# Fitting a nanobody to a mixed helical surface

A protein surface that mixes hydrophobic and charged groups poses a chemical problem: a binder must cover the greasy parts without stripping water from charges it cannot pair. The target here, a NACHT-NTPase and P-loop NTPases N-terminal domain-containing protein from Cyanophyceae, offered such a site, built mostly from helices.

Target sequence: MDPITTAIVAALASDLTKTAIKHSYNALKSAFKKKFGSDSDLVEAVNGLEKKPDSEGRKATLQEEVENTKVNDDPDILQLAQDLLNQLKDQPGGEQVITQTISHVKYAATSGTGTASIGNVTEHQASEGN

Starting nanobody (VHH) sequence: DVQLVESGGGLVQPGGSLRLSCAASGRTLLIFAMGWFRQAPGKEREFIGAIIVSVGITMYAVSEKGRFTISRDNSKNTLYLQMNSLRPEDTAVYYCAAGFDFDSSNPEGSMAYWGQGTLVTVSS

This is the structural model for those sequences.
């Protein structure tokens, strides 16, 4: 999953009532509208996922539109996505939400704690925190 | 494109420690994930772990026993692998890799760029 799709999917799986996350999400979505138009396939994919954030099909549609538009090649939009990911990481459970988004696996997350086993990978909470 | 150069391999005794480095250069702005892999003689290449560059989240192979630690210095575009309590079965060529995305169910397939590898030999 690319960084832009990861940021949007993780944000929509999170509590968007947080002011910093909401601002960062809206900045990214506005950059899409400015570059591609409010009724572009990319913006419609975002709107569709907003209506059903857990839909695997709508996540896949967003990922396809991000690939088709090559928006990952836009450094300004990438920076907005990275800013949103950092805001999400800083929230309680944010690392787990981002990890779950990348892995396409749901697990019982514990705020600020918890080990996730995802396919051939495990997030370690002990000595590395990484 | 992106160039990855590993360093720090060599001969080490069992129980020893070694830190591998991977310097990234070129068009690194688009890199989403970096990872470490290894390949022992006659074996398939094995995933060790990866870091999500922008947020610093690390993920390790389920088989990893906590002896290895991945870190990154953003200011130097350098990925590290700290290896502790090394054993003869850790003898392998160690590869750094980078990708534009990351899929934890297929870590190797997520990687677009590969280093040349650095040999680590653990022997008395």
């Amino acid at each position: 999953m690319d960084p832009i799709t990861t940021a949007i999917v993780a944000a929509l799986a999170s509590d968007l009532t947080k002011t910093a996350i909401k601002h960062s999400y809206n900045a990214l979505k506005s950059a899409f509208k400015k570059k591609f138009g409010s009724d572009s396939d990319l913006v419609e994919a975002v709107n569709g996922l907003e209506k059903k954030p857990d839909s695997e099909g709508r996540k896949a549609t967003l990922q396809e539109e991000v690939e088709n538009t090559k928006v990952n090649d836009d450094p300004d939009i990438l920076q907005l996505a990275q800013d949103l990911l950092n805001q999400l990481k800083d929230q309680p459970g944010g690392e787990q939400v981002i990890t779950q988004t990348i892995s396409h696996v749901k697990y019982a997350a514990t705020s600020g704690t918890g080990t996730a086993s995802i396919g051939n990978v495990t997030e370690h909470q002990a000595s590395e925190g990484n | 494109d992106v160039q990855l150069v590993e360093s720090g391999g060599g001969l080490v005794q069992p129980g020893g420690s070694l830190r591998l480095s991977c310097a990234a250069s070129g068009r690194t702005l688009l890199i989403f994930a970096m990872g470490w892999f290894r390949q022992a003689p006659g074996k398939e290449r094995e995933f060790i772990g990866a870091i999500i560059v922008s947020v610093g989240i690390t993920m390790y192979a389920v088989s990893e026993k906590g002896r290895f630690t991945i870190s990154r210095d953003n200011s130097k575009n350098t990925l590290y692998l700290q290896m502790n309590s090394l054993r003869p079965e850790d003898t392998a060529v160690y590869y750094c890799a980078a990708g534009f995305d990351f899929d934890s169910s297929n870590p190797e397939g997520s990687m677009a760029y590969w280093g040349q590898g650095t040999l680590v030999t653990v022997s008395s």

Every structure and binding effect described here was predicted by computation, not measured. Residues are numbered sequentially along each chain, without an antibody numbering scheme. Each design made one change to the incumbent, the best design up to that point, in one of the binding loops CDR1, CDR2 and CDR3.

## The CDR2 flank and the target's N-terminus

The first design, T58F, replaced a CDR2 threonine that had no lasting contact with the target. From what the model said, the change likely diminished binding, and it was dropped. The variant could not be placed reliably on the target, so no contacts explained the loss.

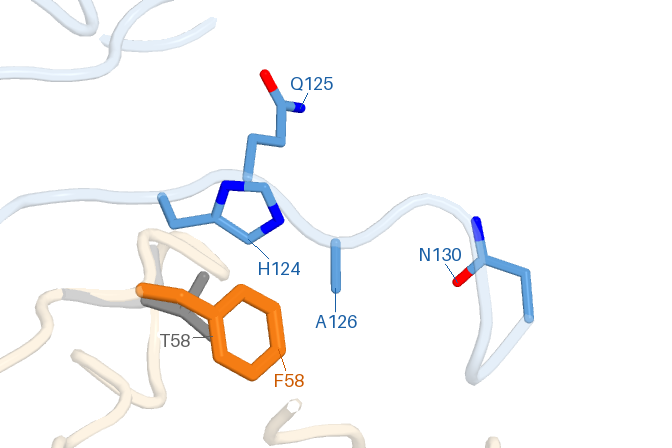
T58F near target H124, Q125, A126 and N130, with the old side chain gray, the new one orange and target residues blue. Each close-up shows one of several predicted models, with close polar atoms joined by dashes; the text counts only contacts that most of the models share.

F102Y added a hydroxyl to a CDR3 phenylalanine that lay against target I102 and shared a backbone-to-backbone hydrogen bond with target M1. In the prediction, this variant seemed to bind more strongly than the incumbent, and it took over that role. Both contacts persisted in a shifted pose. A polar tip may suit a partly exposed ring, but no new bond accounted for the gain.

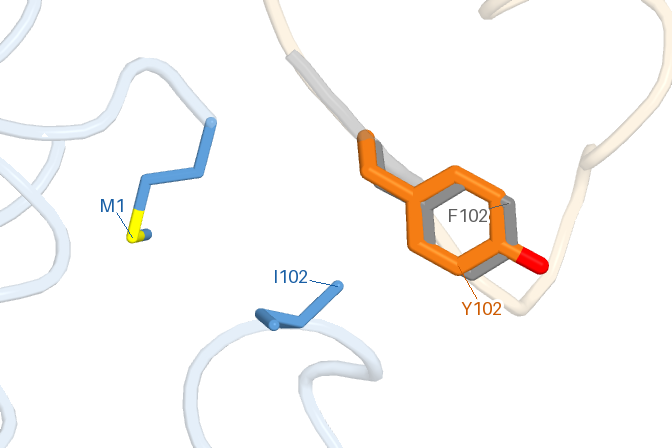
F102Y beside target M1 and I102.

In the new incumbent, binder T58 hydrogen-bonded to the backbone of target A126, and T58L replaced it with leucine. The variant roughly kept its predicted affinity, and threonine stayed. Leucine found no stable partner, and as the binder moved, its S104 gained a hydrogen bond to the backbone of target I102 while its D101 left target M1. The threonine's bond was apparently dispensable or compensated, so phenylalanine's earlier cost may have come from its bulk.

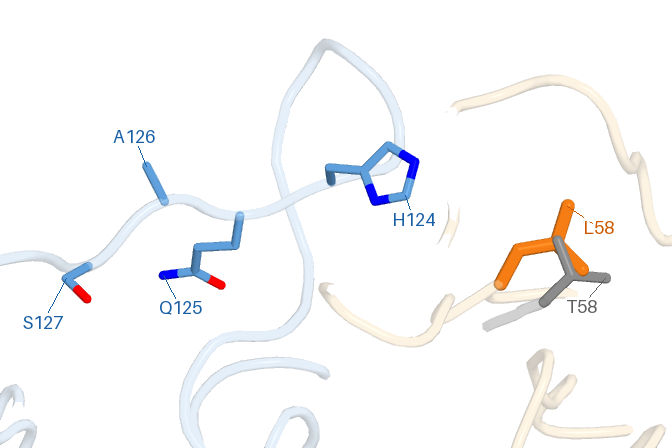
T58L near target H124, Q125, A126 and S127.

F100Q put a polar amide in place of a CDR3 ring that only grazed target D2 and P3. Where this change was made, computed affinity was essentially preserved, and the incumbent stood. The pose shifted, with glutamine just reaching target P3. The ring had probably contributed little.

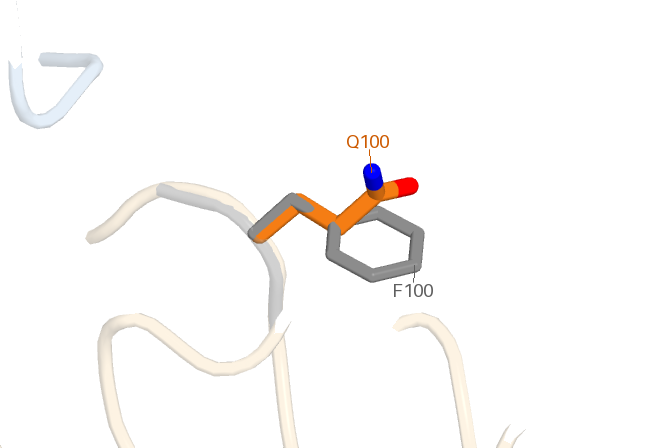
F100Q, with the old binder laid onto the new pose and no target residue close enough to draw.

## CDR1 and CDR2 along the helices

L30I moved the branch point of a CDR1 side chain that brushed target N72, D73 and L78. The modelled interaction was largely undisturbed, and leucine was retained. In the adjusted pose, isoleucine merely skimmed target L78, suggesting that neither isomer reached far enough to matter.

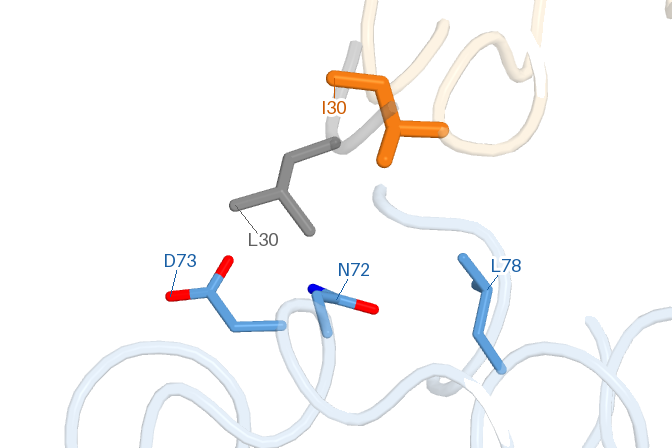
L30I beside target N72, D73 and L78.

F32M substituted a flexible chain for the CDR1 ring that rested on target P3, T6 and I102. According to the model, it likely diminished binding severely, and it was rejected. No trustworthy pose emerged. Methionine is also hydrophobic, so the loss suggested that this patch needed the broad, rigid face of the ring.

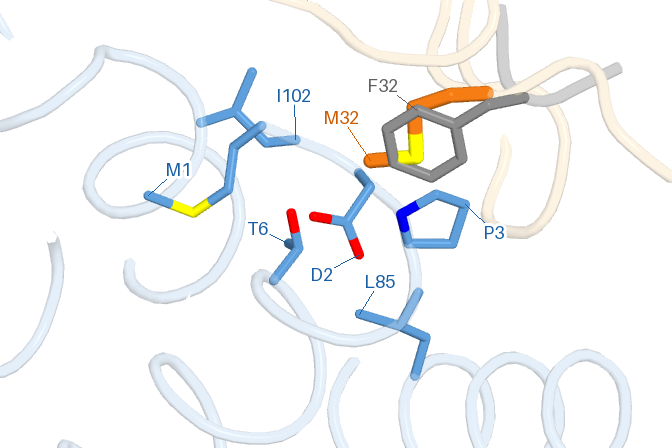
F32M among target M1, D2, P3, T6, L85 and I102.

I57K introduced a positive charge where a CDR2 isoleucine lay against target E95 and I98. This variant seemed, by computation, to bind far less strongly than the incumbent and was discarded. Its placement was too uncertain to read contacts from. A nearby glutamate does not guarantee a salt bridge, and isoleucine may have been covering that residue's carbon stem along with target I98, a job poorly suited to lysine.

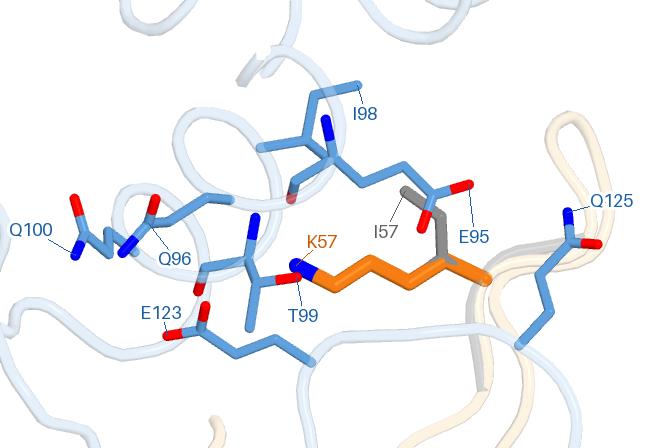
I57K laid onto the earlier design's pose, near target E95, Q96, I98 and T99.

## CDR3 and CDR1 across the site

S104P placed proline at a CDR3 position that touched target S103. The variant gained predicted affinity and became the incumbent, carrying F102Y with it. Proline lay against both target I102 and S103, although the accompanying shift separated binder D101 from target M1 and binder Y102 from target I102. Its ring adds nonpolar surface and restricts the backbone, and either effect could have outweighed those losses.

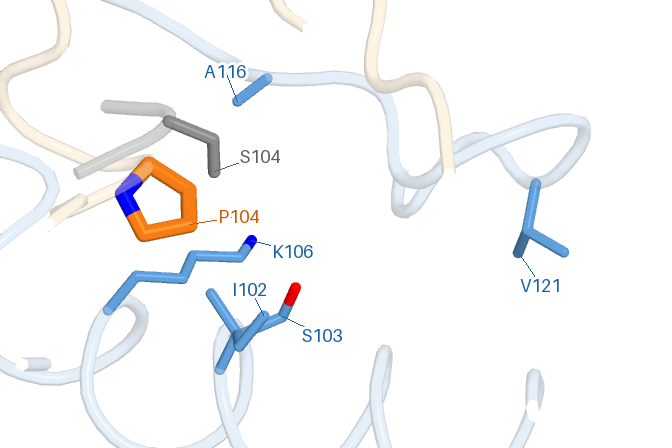
S104P near target I102, S103 and K106.

F32V put a short, branched side chain in place of the ring, which now rested on target P3 and T6. With this change, computed affinity fell steeply, so phenylalanine stayed. The model found no dependable arrangement for the complex. Valine was probably too small to cover the surface that the ring had spanned.

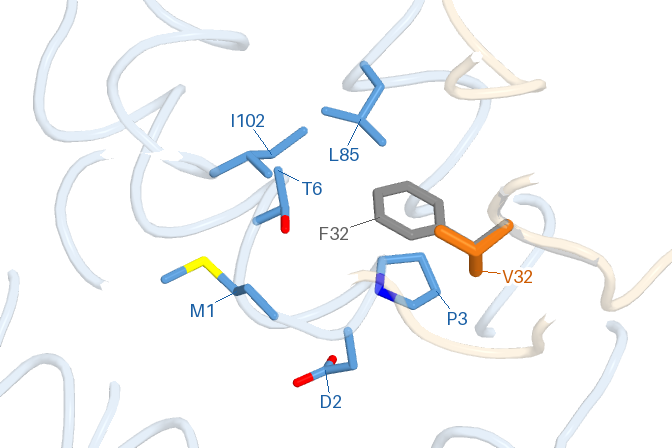
F32V laid onto the earlier design's pose, near target P3, T6 and I102.

L30Y exchanged a leucine that lightly touched target N72 and L78 for tyrosine. The change reinforced the predicted interaction and was carried forward. Tyrosine settled against target D73 and L78, and the shifted pose brought binder L29 onto target P75. The longer aromatic side chain plausibly closed a gap that leucine and isoleucine had left open.

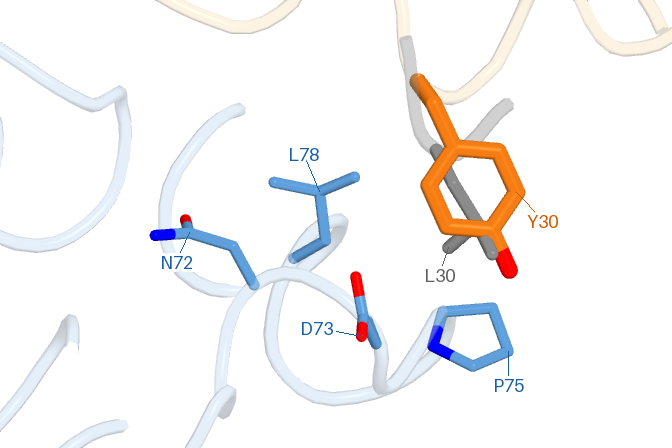
L30Y beside target N72, D73, P75 and L78.

P107M replaced a CDR3 proline that made no persistent contact with the target. From what the model said, it likely diminished binding greatly, and proline was kept. Methionine also lacked a partner, but the pose changed: binder F32 lost target I102, and binder P104 lost target I102 and S103, while binder Y102 regained target I102. The proline probably shaped the loop, showing how a residue can support an interface without touching it.

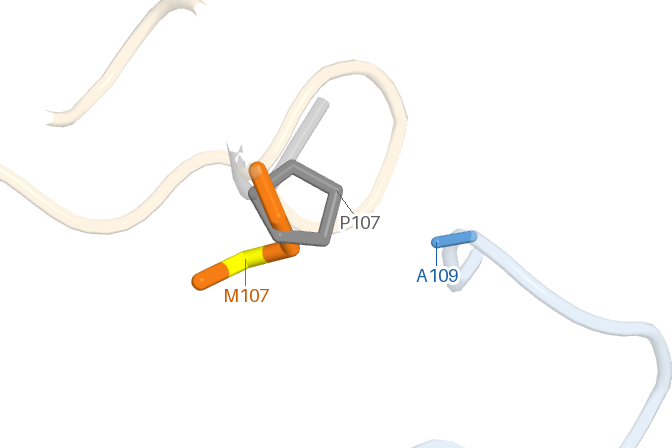
P107M near target A109, with the old binder laid onto the new pose.

Y102W enlarged the CDR3 residue whose backbone hydrogen-bonded to that of target M1. The variant appeared in the model to bind far less strongly than the incumbent and was set aside. Tryptophan kept the bond and reached target I102 and I118, while binder V55 gained contacts with target K89 and I98. However, binder F32, S54 and V55 parted from target I102, Q82 and N86, respectively. A ring larger than phenylalanine's or tyrosine's may have levered the other loops out of place.

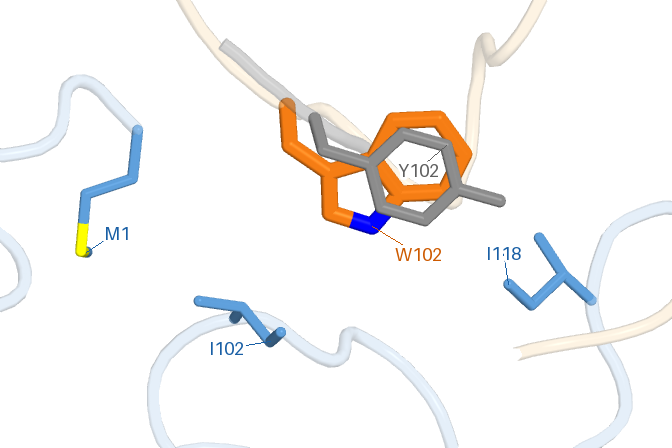
Y102W beside target M1, I102 and I118.

## The helical face and its charged residues

V55E brought a negative charge to a CDR2 position nestled against target L85, N86 and K89. The variant lost a great deal of predicted affinity, and valine remained. No reliable pose was available to explain this. Removing water from a carboxylate beside target L85 probably cost more than any pairing with target K89 could repay.

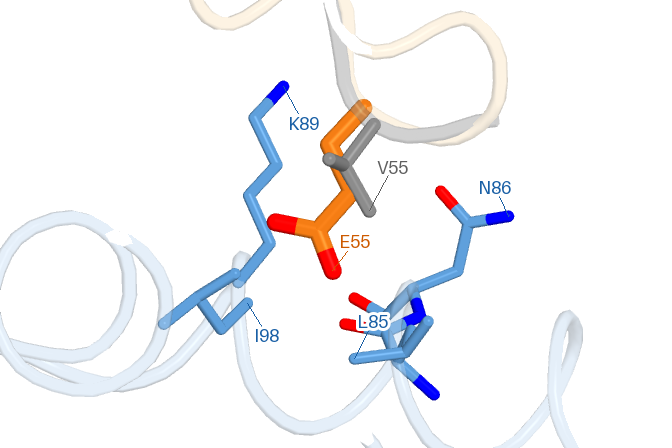
V55E laid onto the earlier design's pose, near target L85, N86, K89 and I98.

F32H put a smaller, polar ring where phenylalanine contacted target P3, T6 and I102. Where this change was made, modelled affinity slipped, and it was not kept. Histidine held only target P3, in an altered pose that brought binder V62 against target T122. The loss was milder than with methionine or valine, though against a different incumbent, suggesting that a flat ring supplied part of what was needed and hydrophobic bulk the rest.

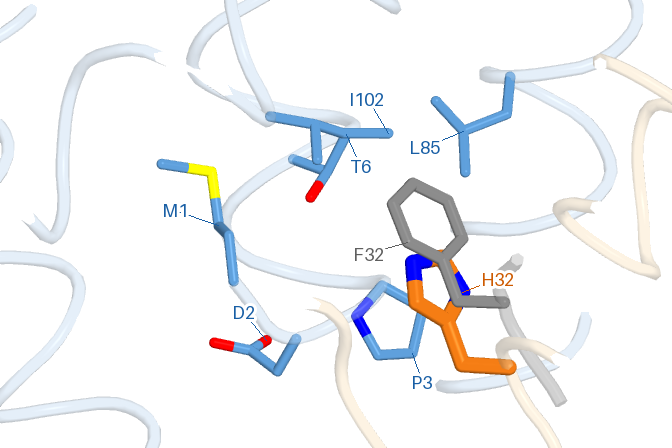
F32H near target P3, T6, L85 and I102.

F100R replaced the CDR3 phenylalanine, by then only grazing target P3, with a long, positively charged side chain. The change strengthened the computed interaction and joined the incumbent. Arginine formed a salt bridge with target D73 and a hydrogen bond to the backbone of target N72. As the pose adjusted, binder Y30 also hydrogen-bonded to the backbone of target D73. Reach and charge together probably explained why arginine helped where neutral glutamine had not.

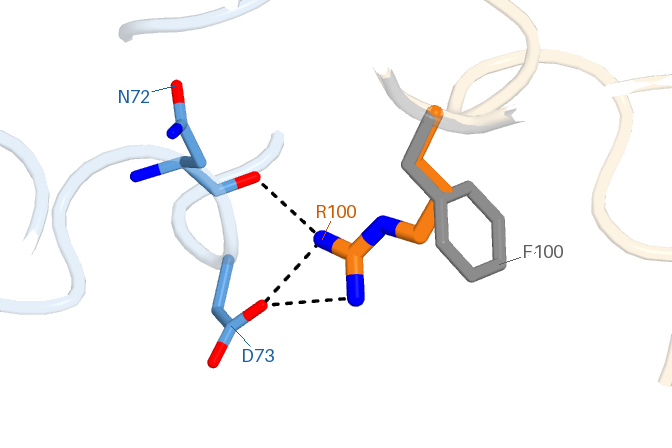
F100R beside target N72 and D73.

## The rim of the interface

S54Q lengthened a CDR2 serine that touched target Q82 and hydrogen-bonded through its backbone to target N86. By the model's account, it likely had little effect on binding, so serine stayed. Glutamine still touched target Q82, but in the shifted pose both the hydrogen bond and binder V55's contact with target N86 disappeared. Those contacts were apparently not essential.

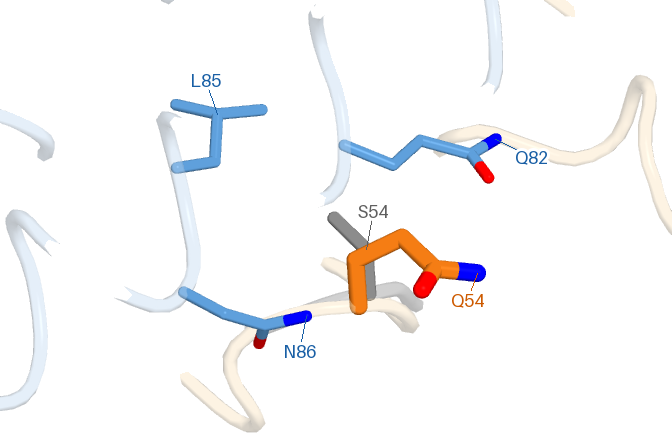
S54Q near target Q82, L85 and N86.

L29V shortened a CDR1 leucine that lay on target P75 and made a hydrogen bond from its backbone to target Q82. This variant seemed, in the prediction, to bind about as strongly as the incumbent, which was retained. Valine lost target P75 but kept the bond, suggesting that the leucine's extra reach added little.

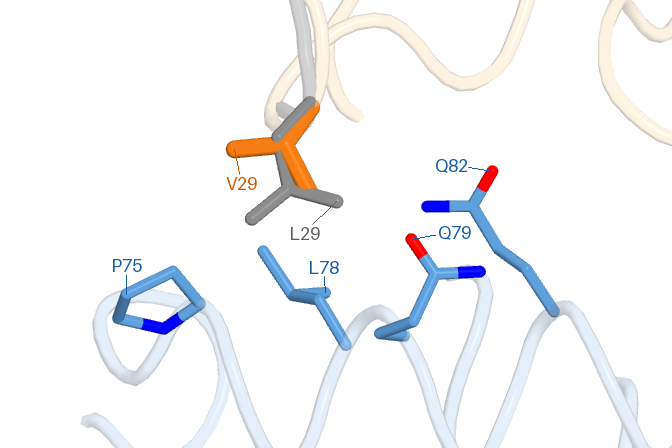
L29V near target P75, L78, Q79 and Q82, with the old binder laid onto the new pose.

S105Q extended a CDR3 serine that had no regular partner on the target. The variant approximately kept its computed affinity and was not adopted. The binder shifted, and glutamine met target V105 and I118. Any benefit may have been offset by the cost of holding a flexible, polar side chain against nonpolar ones.

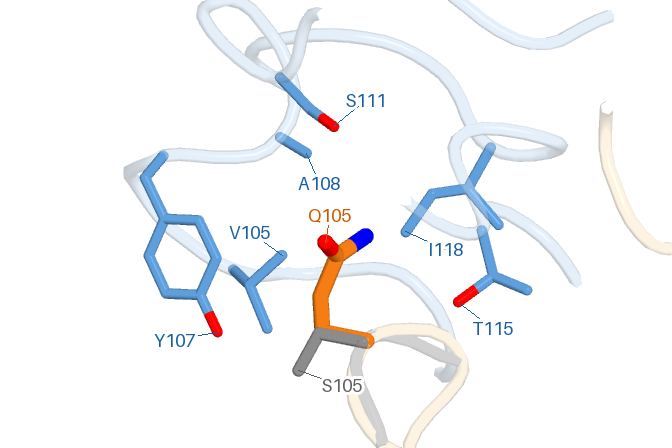
S105Q near target V105, Y107 and I118, with the old binder laid onto the new pose.

## The whole interface

The best design overall was L30Y+F100R+F102Y+S104P. It was predicted to bind far better than the start, and its interface was modelled with confidence.

Final sequence: DVQLVESGGGLVQPGGSLRLSCAASGRTLYIFAMGWFRQAPGKEREFIGAIIVSVGITMYAVSEKGRFTISRDNSKNTLYLQMNSLRPEDTAVYYCAAGRDYDPSNPEGSMAYWGQGTLVTVSS

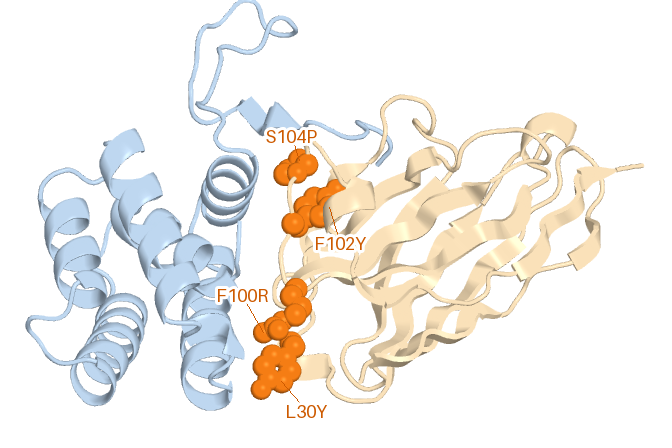
The final complex, with the target pale blue, the binder pale orange and the side chains that differ from the start as orange spheres.

The predictions favored a hydrophobic center, with binder F32 on target P3, T6 and I102, binder V55 against target L85, N86 and K89, and binder I57 against target E95 and I98. Binder I52 and M59 also covered target I102, although neither was varied.

Around that center, they favored tyrosine at binder position 30 to reach target D73 and L78, and arginine at binder position 100 to pair with target D73. Elsewhere in CDR3, they preferred tyrosine at 102, its backbone bonded to target M1, and prolines at 104 and 107, which probably steadied the loop. Binder positions 29, 54 and 105 each tolerated the one alternative tried.

The predictions argued against smaller or more flexible replacements for binder F32, against tryptophan at binder position 102 and against phenylalanine at 58. They also disfavored glutamate at binder position 55 and lysine at 57, despite opposite charges nearby. Added charge was favored only where it replaced a nearly idle side chain and could reach a partner without giving up hydrophobic packing.